# Nanobody swaps against an Actinomycetes heavy metal-binding protein

The target is a heavy metal-binding protein from Actinomycetes, or possibly one domain of it: MTHVTFSTTGFTCPSCVKKIEKTVGRLAGVDDVAVMFNANKVRVTFDETAQQADTIARTIADLGYPVTATSRPVAV

The starting nanobody, numbered sequentially rather than by an antibody scheme, is: QVQLVESGGGLVRTGGSLRLSCAASGSYFIPYSVKWYRQAPGLQREWIATIRRYGKDDYASSVEGRFTGSRENEETVYLYLNNLEPEDTAVYYCEVYDIEELRSYWGQGTQVTVSS

This is the structural model for those sequences.
């Protein structure tokens, strides 16, 4: 399992939290998603054999929240 | 401090069933995926299931079709063990990785013993 943090923009109201959590959380290989609304960050744990950070980043961006940075992957 | 507690283990005969529970102490809800592991004497701990909050649950091939997870409420995650075999004898553990705290919580385990 791998942990990655995405820096985002465009968090304008709390309803984005559930939208991101449900959409990203349902992607193949994703275990968990935490939207850190006030920090403009999304944390994700996922299986690198089944999912890629770039795909997750595109998913977040496609919801309307551009991803400005992606952390180094950390094994968990 | 979160404490996880597994329960529901016991002695059953081959072909029997058990329901394991994973719950957090106090008022803590389990807001993340629960992973189930087991460890037989003299062997390494083995992953057997991931019960997700969102998305599809996953199972190790050794238990797929026989074990089923359920997240019926925010307080407790269940693992239903069906068609048990002696090879399923082990201590069963649940784990939660808290992605906000960046730490794992484990229970102390519950013993499952399957007699022939």
């Amino acid at each position: 399992m791998t942990h990655v943090t995405f820096s985002t923009t465009g968090f304008t109201c709390p309803s984005c939290v559930k939208k991101i959590e449900k959409t990203v959380g349902r992607l193949a290989g994703v275990d968990d998603v935490a939207v850190m609304f006030n920090a403009n960050k999304v944390r994700v744990t996922f299986d690198e054999t089944a999912q890629q950070a770039d795909t997750i980043a595109r998913t977040i961006a496609d919801l309307g929240y551009p991803v400005t940075a992606t952390s180094r992957p950390v094994a968990v | 401090q979160v404490q996880l507690v597994e329960s529901g283990g016991g002695l059953v005969r081959t072909g029997g069933s058990l329901r394991l529970s994973c719950a957090a102490s106090g008022s803590y809800f389990i807001p993340y995926s629960v992973k189930w592991y087991r460890q037989a004497p003299g062997l390494q701990r083995e992953w057997i299931a991931t019960i997700r909050r969102y998305g599809k649950d996953d199972y190790a091939s050794s238990v797929e079709g026989r074990f089923t997870g359920s997240r019926e409420n925010e307080e407790t995650v269940y693992l239903y063990l069906n068609n048990l075999e002696p090879e399923d004898t082990a201590v069963y553990y649940c784990e939660v990785y808290d992605i906000e705290e960046l730490r794992s919580y484990w229970g102390q385990g519950t013993q499952v013993t399957v007699s022939s």

Every structure and effect on binding described here is a computed prediction, not a measurement.

## Thr50→His

Q: Is Thr50→His predicted to improve recognition of the target?

A: No, predicted recognition worsens. In the binder's CDR2, Thr50 only grazes the target's Asp31, while histidine rests against it and forms a hydrogen bond. However, binder Lys35 loses its salt bridge to that aspartate, and smaller contacts shift in CDR3. The bulky ring may cost a better interaction than it supplies. The starting design remains the reference.

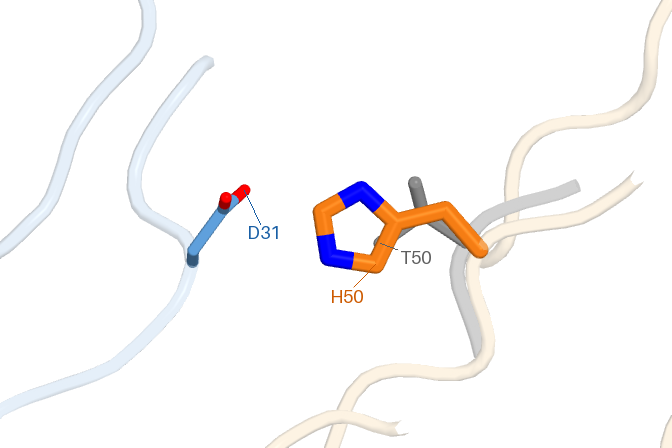
Thr50→His beside target Asp31, with the old side chain gray, the new one orange and target residues blue. In every panel, a dashed line is a polar contact in that particular model; the text goes by what most predictions agree on, which may be fewer bonds.

## Leu102→Val

Q: In what direction, if any, would Leu102→Val move predicted binding?

A: It stays about where it is. Leu102, in CDR3, lies against the target's His3 and Arg43, which the shorter valine hardly reaches. Binder Tyr97 and Ile99 pick up contacts with His3, perhaps compensating. Leucine stays.

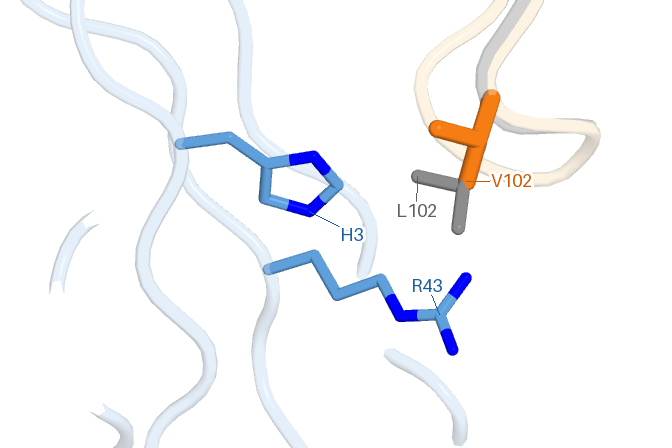
Leu102→Val with target His3 and Arg43.

## Tyr32→Phe

Q: Which way does modelled binding move with Tyr32→Phe?

A: It stays essentially flat. Either ring at this CDR1 position leans on the target's Asp32, so the hydroxyl seems to add little. The reference keeps tyrosine.

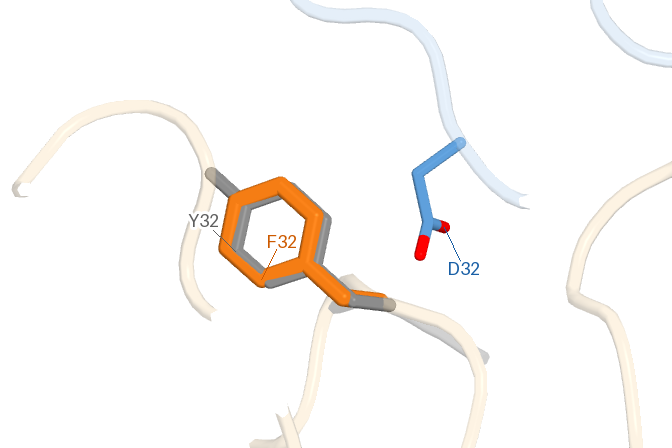
Tyr32→Phe with target Asp32.

## Gly55→Val

Q: Is the Gly55→Val mutant expected to bind more tightly or more loosely than the reference?

A: Far more loosely, by prediction. Gly55 in CDR2 just brushes Gly25 on the target's helix. The mutant cannot be placed reliably on the target, so its contacts are unknown. A branched side chain may crowd the helix, or the loop may need a backbone shape that glycine adopts easily. Glycine stays.

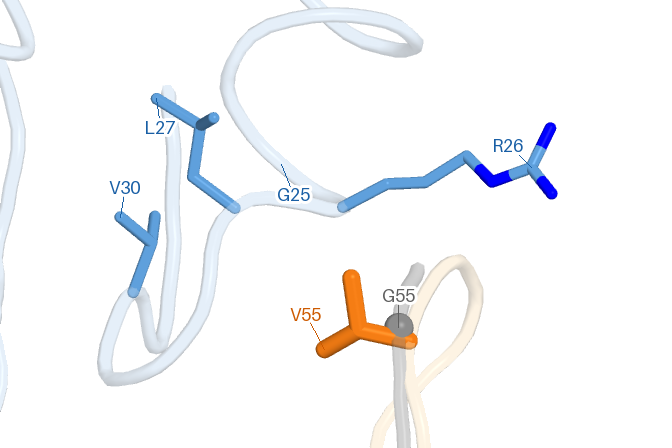
Gly55→Val laid onto the reference's pose, with target Gly25, Arg26, Leu27 and Val30.

## Ser33→Ala

Q: True or false: Ser33→Ala strengthens predicted binding.

A: False; predicted binding gets much weaker. Ser33 in CDR1 hydrogen-bonds to the backbone of target Asp31, and to target Asp32 through both its side chain and its backbone. Alanine lacks the hydroxyl, and no trustworthy complex emerges. This acidic stretch of strand probably needs a polar partner here, and the swap is dropped.

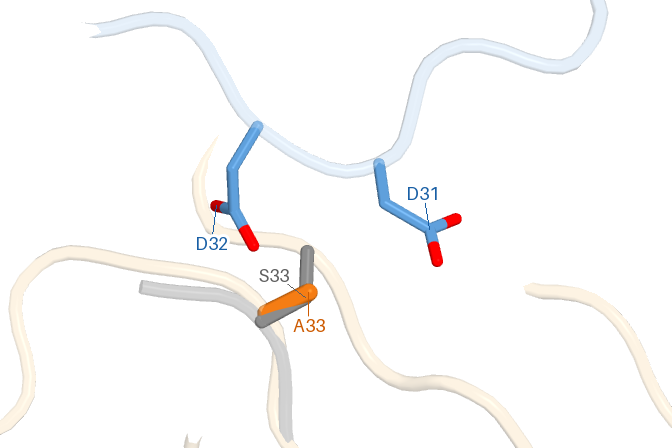
Ser33→Ala laid onto the reference's pose, with target Asp31 and Asp32.

## Glu100→Arg

Q: Does Glu100→Arg confer better recognition in the prediction?

A: Yes, predicted recognition improves. Glu100 in CDR3 touches the target's Ala34 and makes a backbone hydrogen bond to its Arg43. Arginine keeps both, lies along Met36, hydrogen-bonds to the backbone of Val35 and forms a salt bridge with Glu21 on the target's helix. Its length and positive charge seem to suit a spot that glutamate could not exploit. Although binder Leu102 loses touch with Arg43, this mutant becomes the reference.

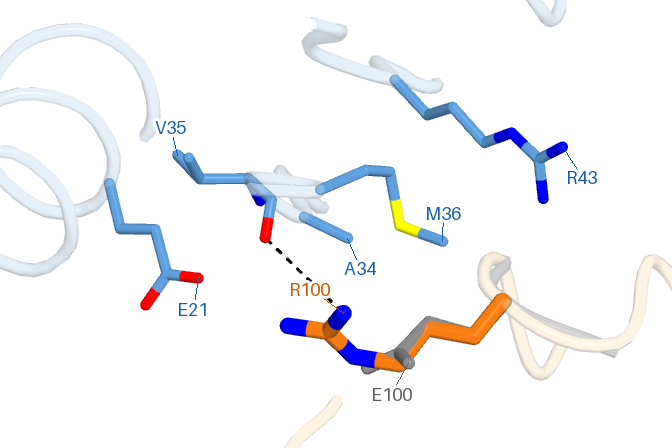
Glu100→Arg with target Glu21, Ala34, Val35, Met36 and Arg43.

## Thr50→Asn

Q: In what direction, if any, would Thr50→Asn shift computed binding?

A: In neither, to any real extent. Asparagine turns threonine's faint contact with target Asp31 into a hydrogen bond, and binder Leu102 regains Arg43. Unlike histidine, it spares the Lys35 salt bridge, which may be why it is tolerated. Threonine stays.

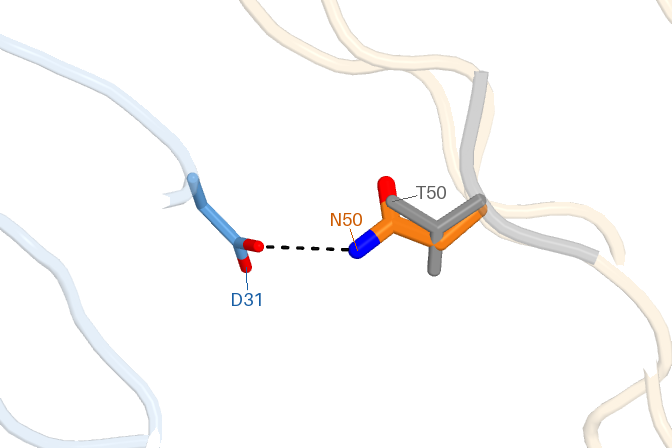
Thr50→Asn with target Asp31.

## Ser104→His

Q: Which direction does predicted binding take with Ser104→His?

A: Upward. Ser104 in CDR3 has no consistent contact with the target, and histidine only skims its Val76. Binder Tyr97 gains a hydrogen bond to target His3, but that also appeared with Leu102→Val without benefit, so the contacts do not fully explain the gain. His104 joins Arg100 in the reference.

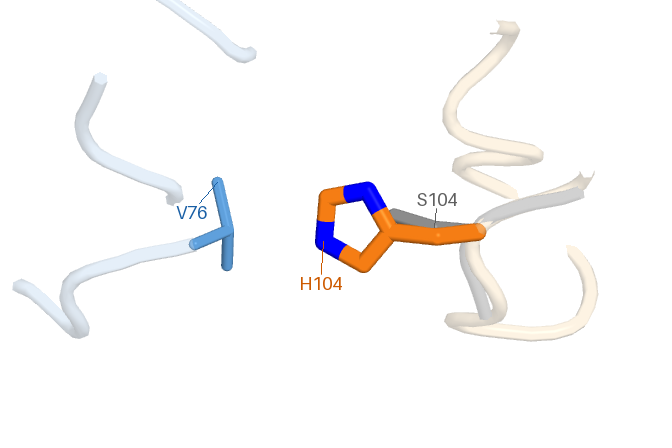
Ser104→His with target Val76.

## Leu102→Asn

Q: Would the Leu102→Asn mutant be expected to bind more tightly or more loosely?

A: Neither; it is predicted to bind about as well. Leucine's packing against target His3 gives way to a hydrogen bond. Binder Ile99 also reaches His3, and binder Gly55 forms a backbone-to-backbone hydrogen bond with target Gly25. Position 102 apparently accepts polar and nonpolar side chains alike, and leucine is retained.

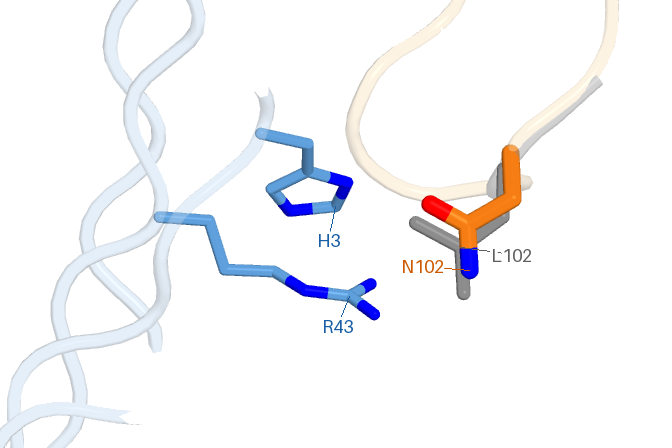
Leu102→Asn with target His3 and Arg43.

## Tyr32→Phe, alongside Arg100 and His104

Q: True or false: Tyr32→Phe strengthens modelled binding in this setting.

A: False; modelled binding is essentially unchanged. Phenylalanine again matches tyrosine's contact with target Asp32, so the changes in CDR3 seem to have created no need for the hydroxyl. The reference stands.

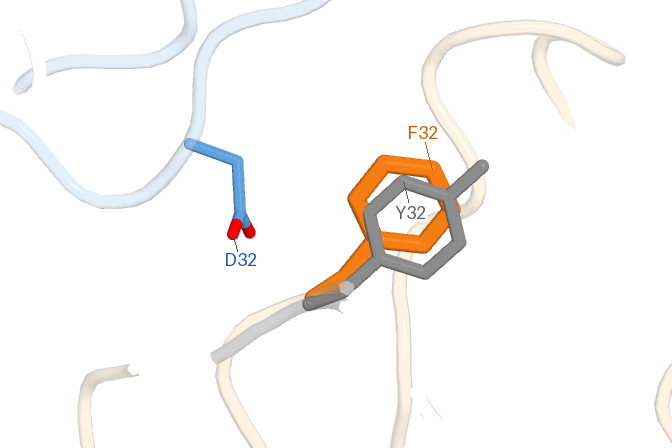
Tyr32→Phe with target Asp32.

## Ser33→Lys

Q: Is Ser33→Lys predicted to improve recognition?

A: No; predicted recognition is largely unaffected. Serine's hydrogen bonds to the target's Asp31 and Asp32 are replaced by packing against both and a salt bridge to Asp31. The neighbors rearrange: binder Lys35 loses its own bridge to Asp31, binder Arg52 moves its backbone partner from target Val30 to Asp31, and binder Tyr54 leaves target Gly25 as binder Tyr32 bonds to it.

This looks like an even trade. Unlike alanine, lysine still offers the acidic patch a polar partner. Serine stays.

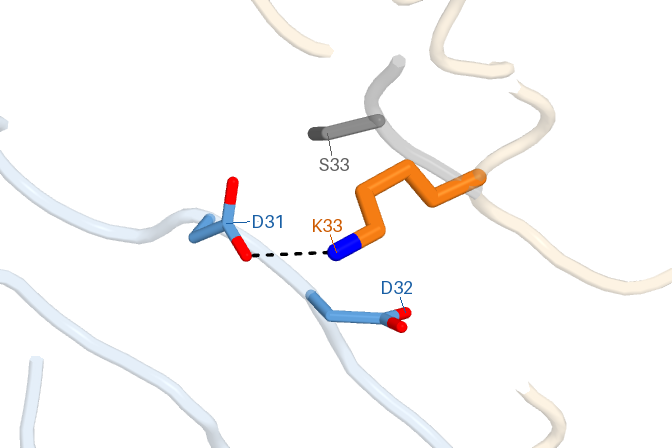
Ser33→Lys with target Asp31 and Asp32.

## Pro31→Leu

Q: In what direction, if any, would Pro31→Leu move predicted binding?

A: Upward. Both proline and leucine at this CDR1 position make only glancing contact with target Asp32, so the contacts offer no explanation. Removing proline's backbone constraint might let the loop settle better, but that is conjecture. Leu31 is carried into the reference.

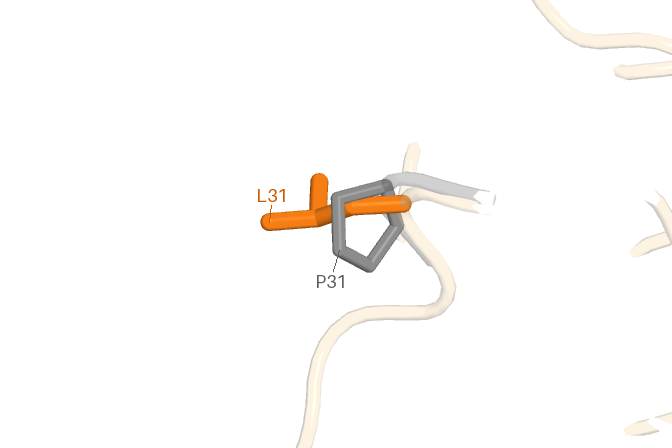
Pro31→Leu, with no target residue close enough to be drawn.

## Thr50→Asn, alongside Leu31, Arg100 and His104

Q: Which way does computed binding go with Thr50→Asn here?

A: It stays about level. Asparagine again adds a hydrogen bond to target Asp31, which threonine scarcely contacts. Binder Ser33, Lys35 and Arg52 already engage that residue, so another partner may have little to contribute. The swap is not kept.

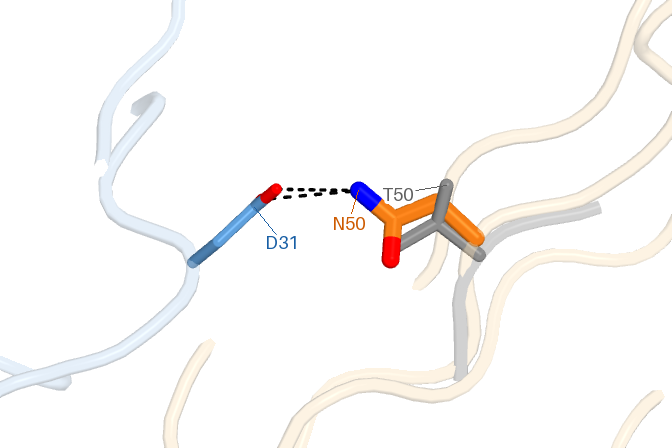
Thr50→Asn with target Asp31.

## Arg100→Trp

Q: Is the Arg100→Trp mutant expected to hold the target more tightly or more loosely than the reference?

A: More loosely, the prediction says. Tryptophan covers the target's Ala34, Val35 and Met36 and keeps the backbone bond to Arg43, while binder Ile99 and Leu102 gain some packing. But the salt bridge to Glu21 and the hydrogen bond to Val35 disappear. Nonpolar bulk seems a poor substitute for arginine's charged tip, so arginine stays.

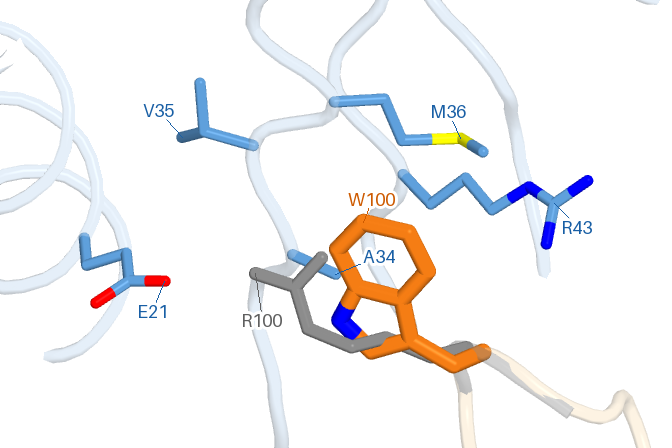
Arg100→Trp with target Glu21, Ala34, Val35, Met36 and Arg43.

## Leu102→Val, alongside Leu31, Arg100 and His104

Q: True or false: Leu102→Val strengthens predicted binding on this background.

A: False; predicted binding hardly changes. Leucine now rests against target Arg43, whereas valine only brushes Arg43 and His3. Binder Ser33 also loses some packing against target Asp31. Neither loss seems to matter much, and the reference is unchanged.

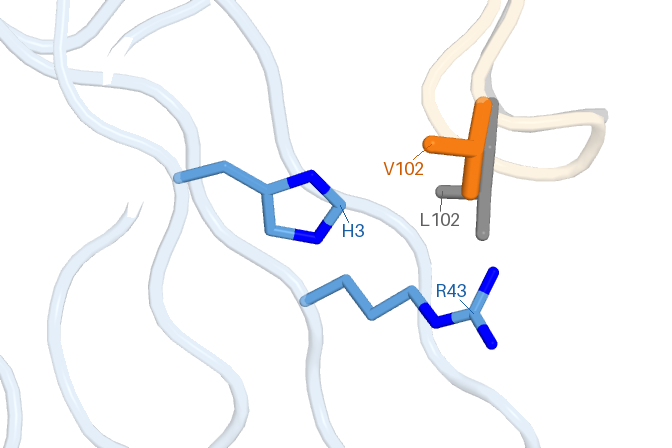
Leu102→Val with target His3 and Arg43.

## Arg100→Asn

Q: Does Arg100→Asn confer better modelled recognition?

A: No, modelled recognition worsens. Only the backbone bond to target Arg43 survives, and the contacts with Glu21, Ala34, Val35 and Met36 all go. Asparagine is polar, but short and neutral. Taken with glutamate and tryptophan, it suggests that this position rewards reach combined with positive charge. Arginine remains.

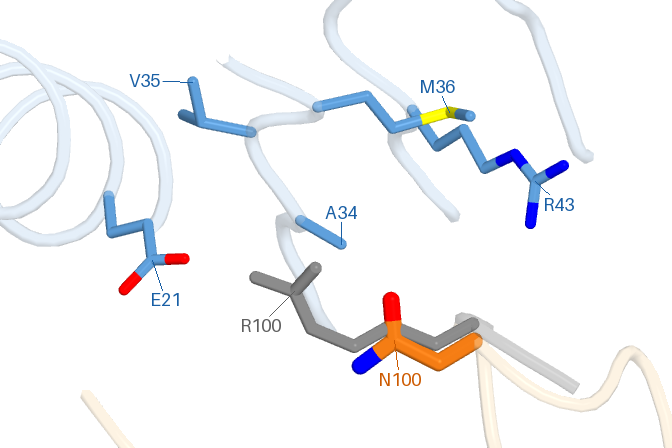
Arg100→Asn with target Glu21, Ala34, Val35, Met36 and Arg43.

## Arg52→Val

Q: In what direction, if any, would Arg52→Val move expected binding?

A: Sharply downward. Arg52 in CDR2 forms a salt bridge with target Asp31 and a hydrogen bond to the backbone of target Val30. Valine merely sits against Asp31, and binder Ser33 loses its bond to that residue's backbone. Binder Ile99 gains contacts with target Asp32 and Val33, but these apparently cannot replace the polar network. The swap is rejected.

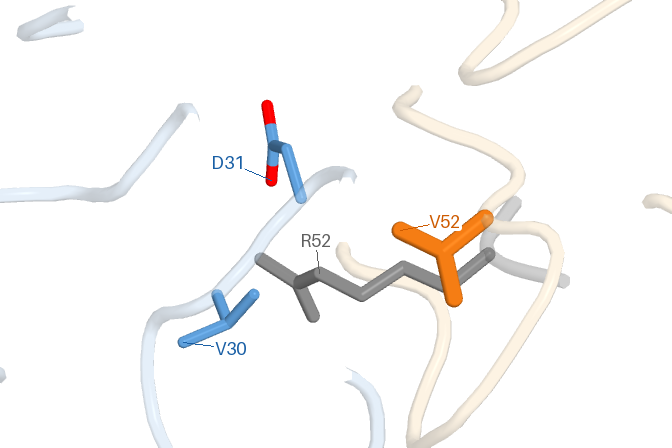
Arg52→Val with target Val30 and Asp31.

## Tyr54→Phe

Q: Which direction does predicted binding move with Tyr54→Phe?

A: Nowhere much. Both rings at this CDR2 position lie across Glu21, Lys22 and Gly25 of the target's helix, which suggests the hydroxyl is dispensable. Binder Leu102 slips off target Arg43 at no evident cost. Tyrosine stays.

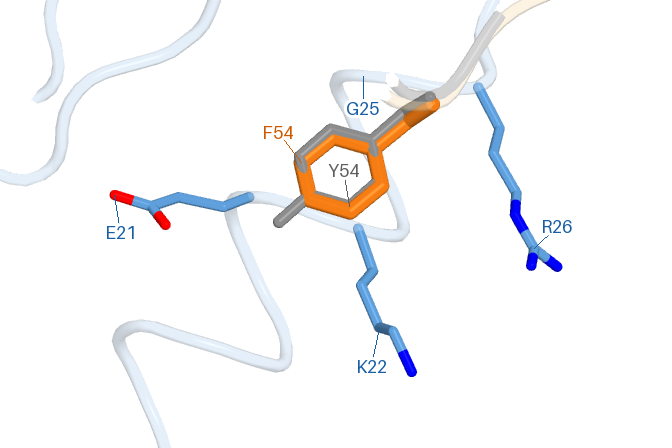
Tyr54→Phe with target Glu21, Lys22, Gly25 and Arg26.

## What this target wants from a binder

The best design carries Pro31→Leu, Glu100→Arg and Ser104→His. Its interface is modelled with confidence, and it is predicted to bind far better than the starting nanobody.

Its sequence is: QVQLVESGGGLVRTGGSLRLSCAASGSYFILYSVKWYRQAPGLQREWIATIRRYGKDDYASSVEGRFTGSRENEETVYLYLNNLEPEDTAVYYCEVYDIRELRHYWGQGTQVTVSS

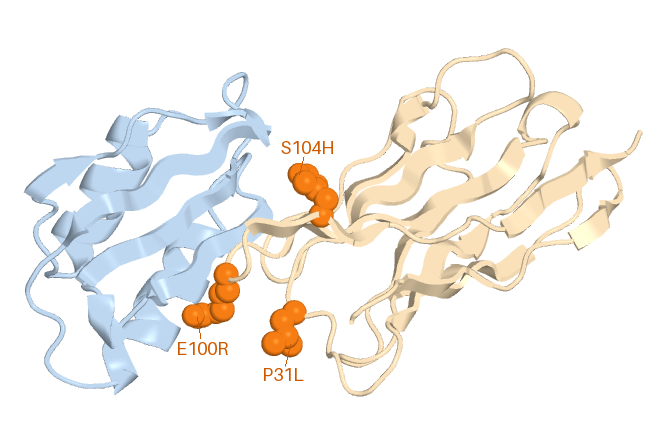
The whole final complex, with the target pale blue, the binder pale orange and the side chains that differ from the start as orange spheres.

The predictions favor positive charges facing the target's Asp31 and Glu21. Binder Arg52 and Lys35 pair with Asp31, supported by a polar side chain at position 33, either serine or lysine. Binder Arg100 reaches Glu21 while also gripping the strand from Ala34 to Met36.

Around these anchors, tyrosine and phenylalanine serve equally at binder positions 32 and 54, and position 102 accepts leucine, valine or asparagine. Binder Tyr97 and Ile99 cover the target's strands near Thr45, though neither was varied. Leu31 and His104 are favored for reasons the contacts leave unclear.

The predictions argue most strongly against alanine at binder position 33 and valine at 52 or 55, where the original glycine is the safer choice. They also disfavor histidine at 50, and glutamate, tryptophan or asparagine at 100. An extra hydrogen bond to the already well-partnered Asp31 brings no predicted gain.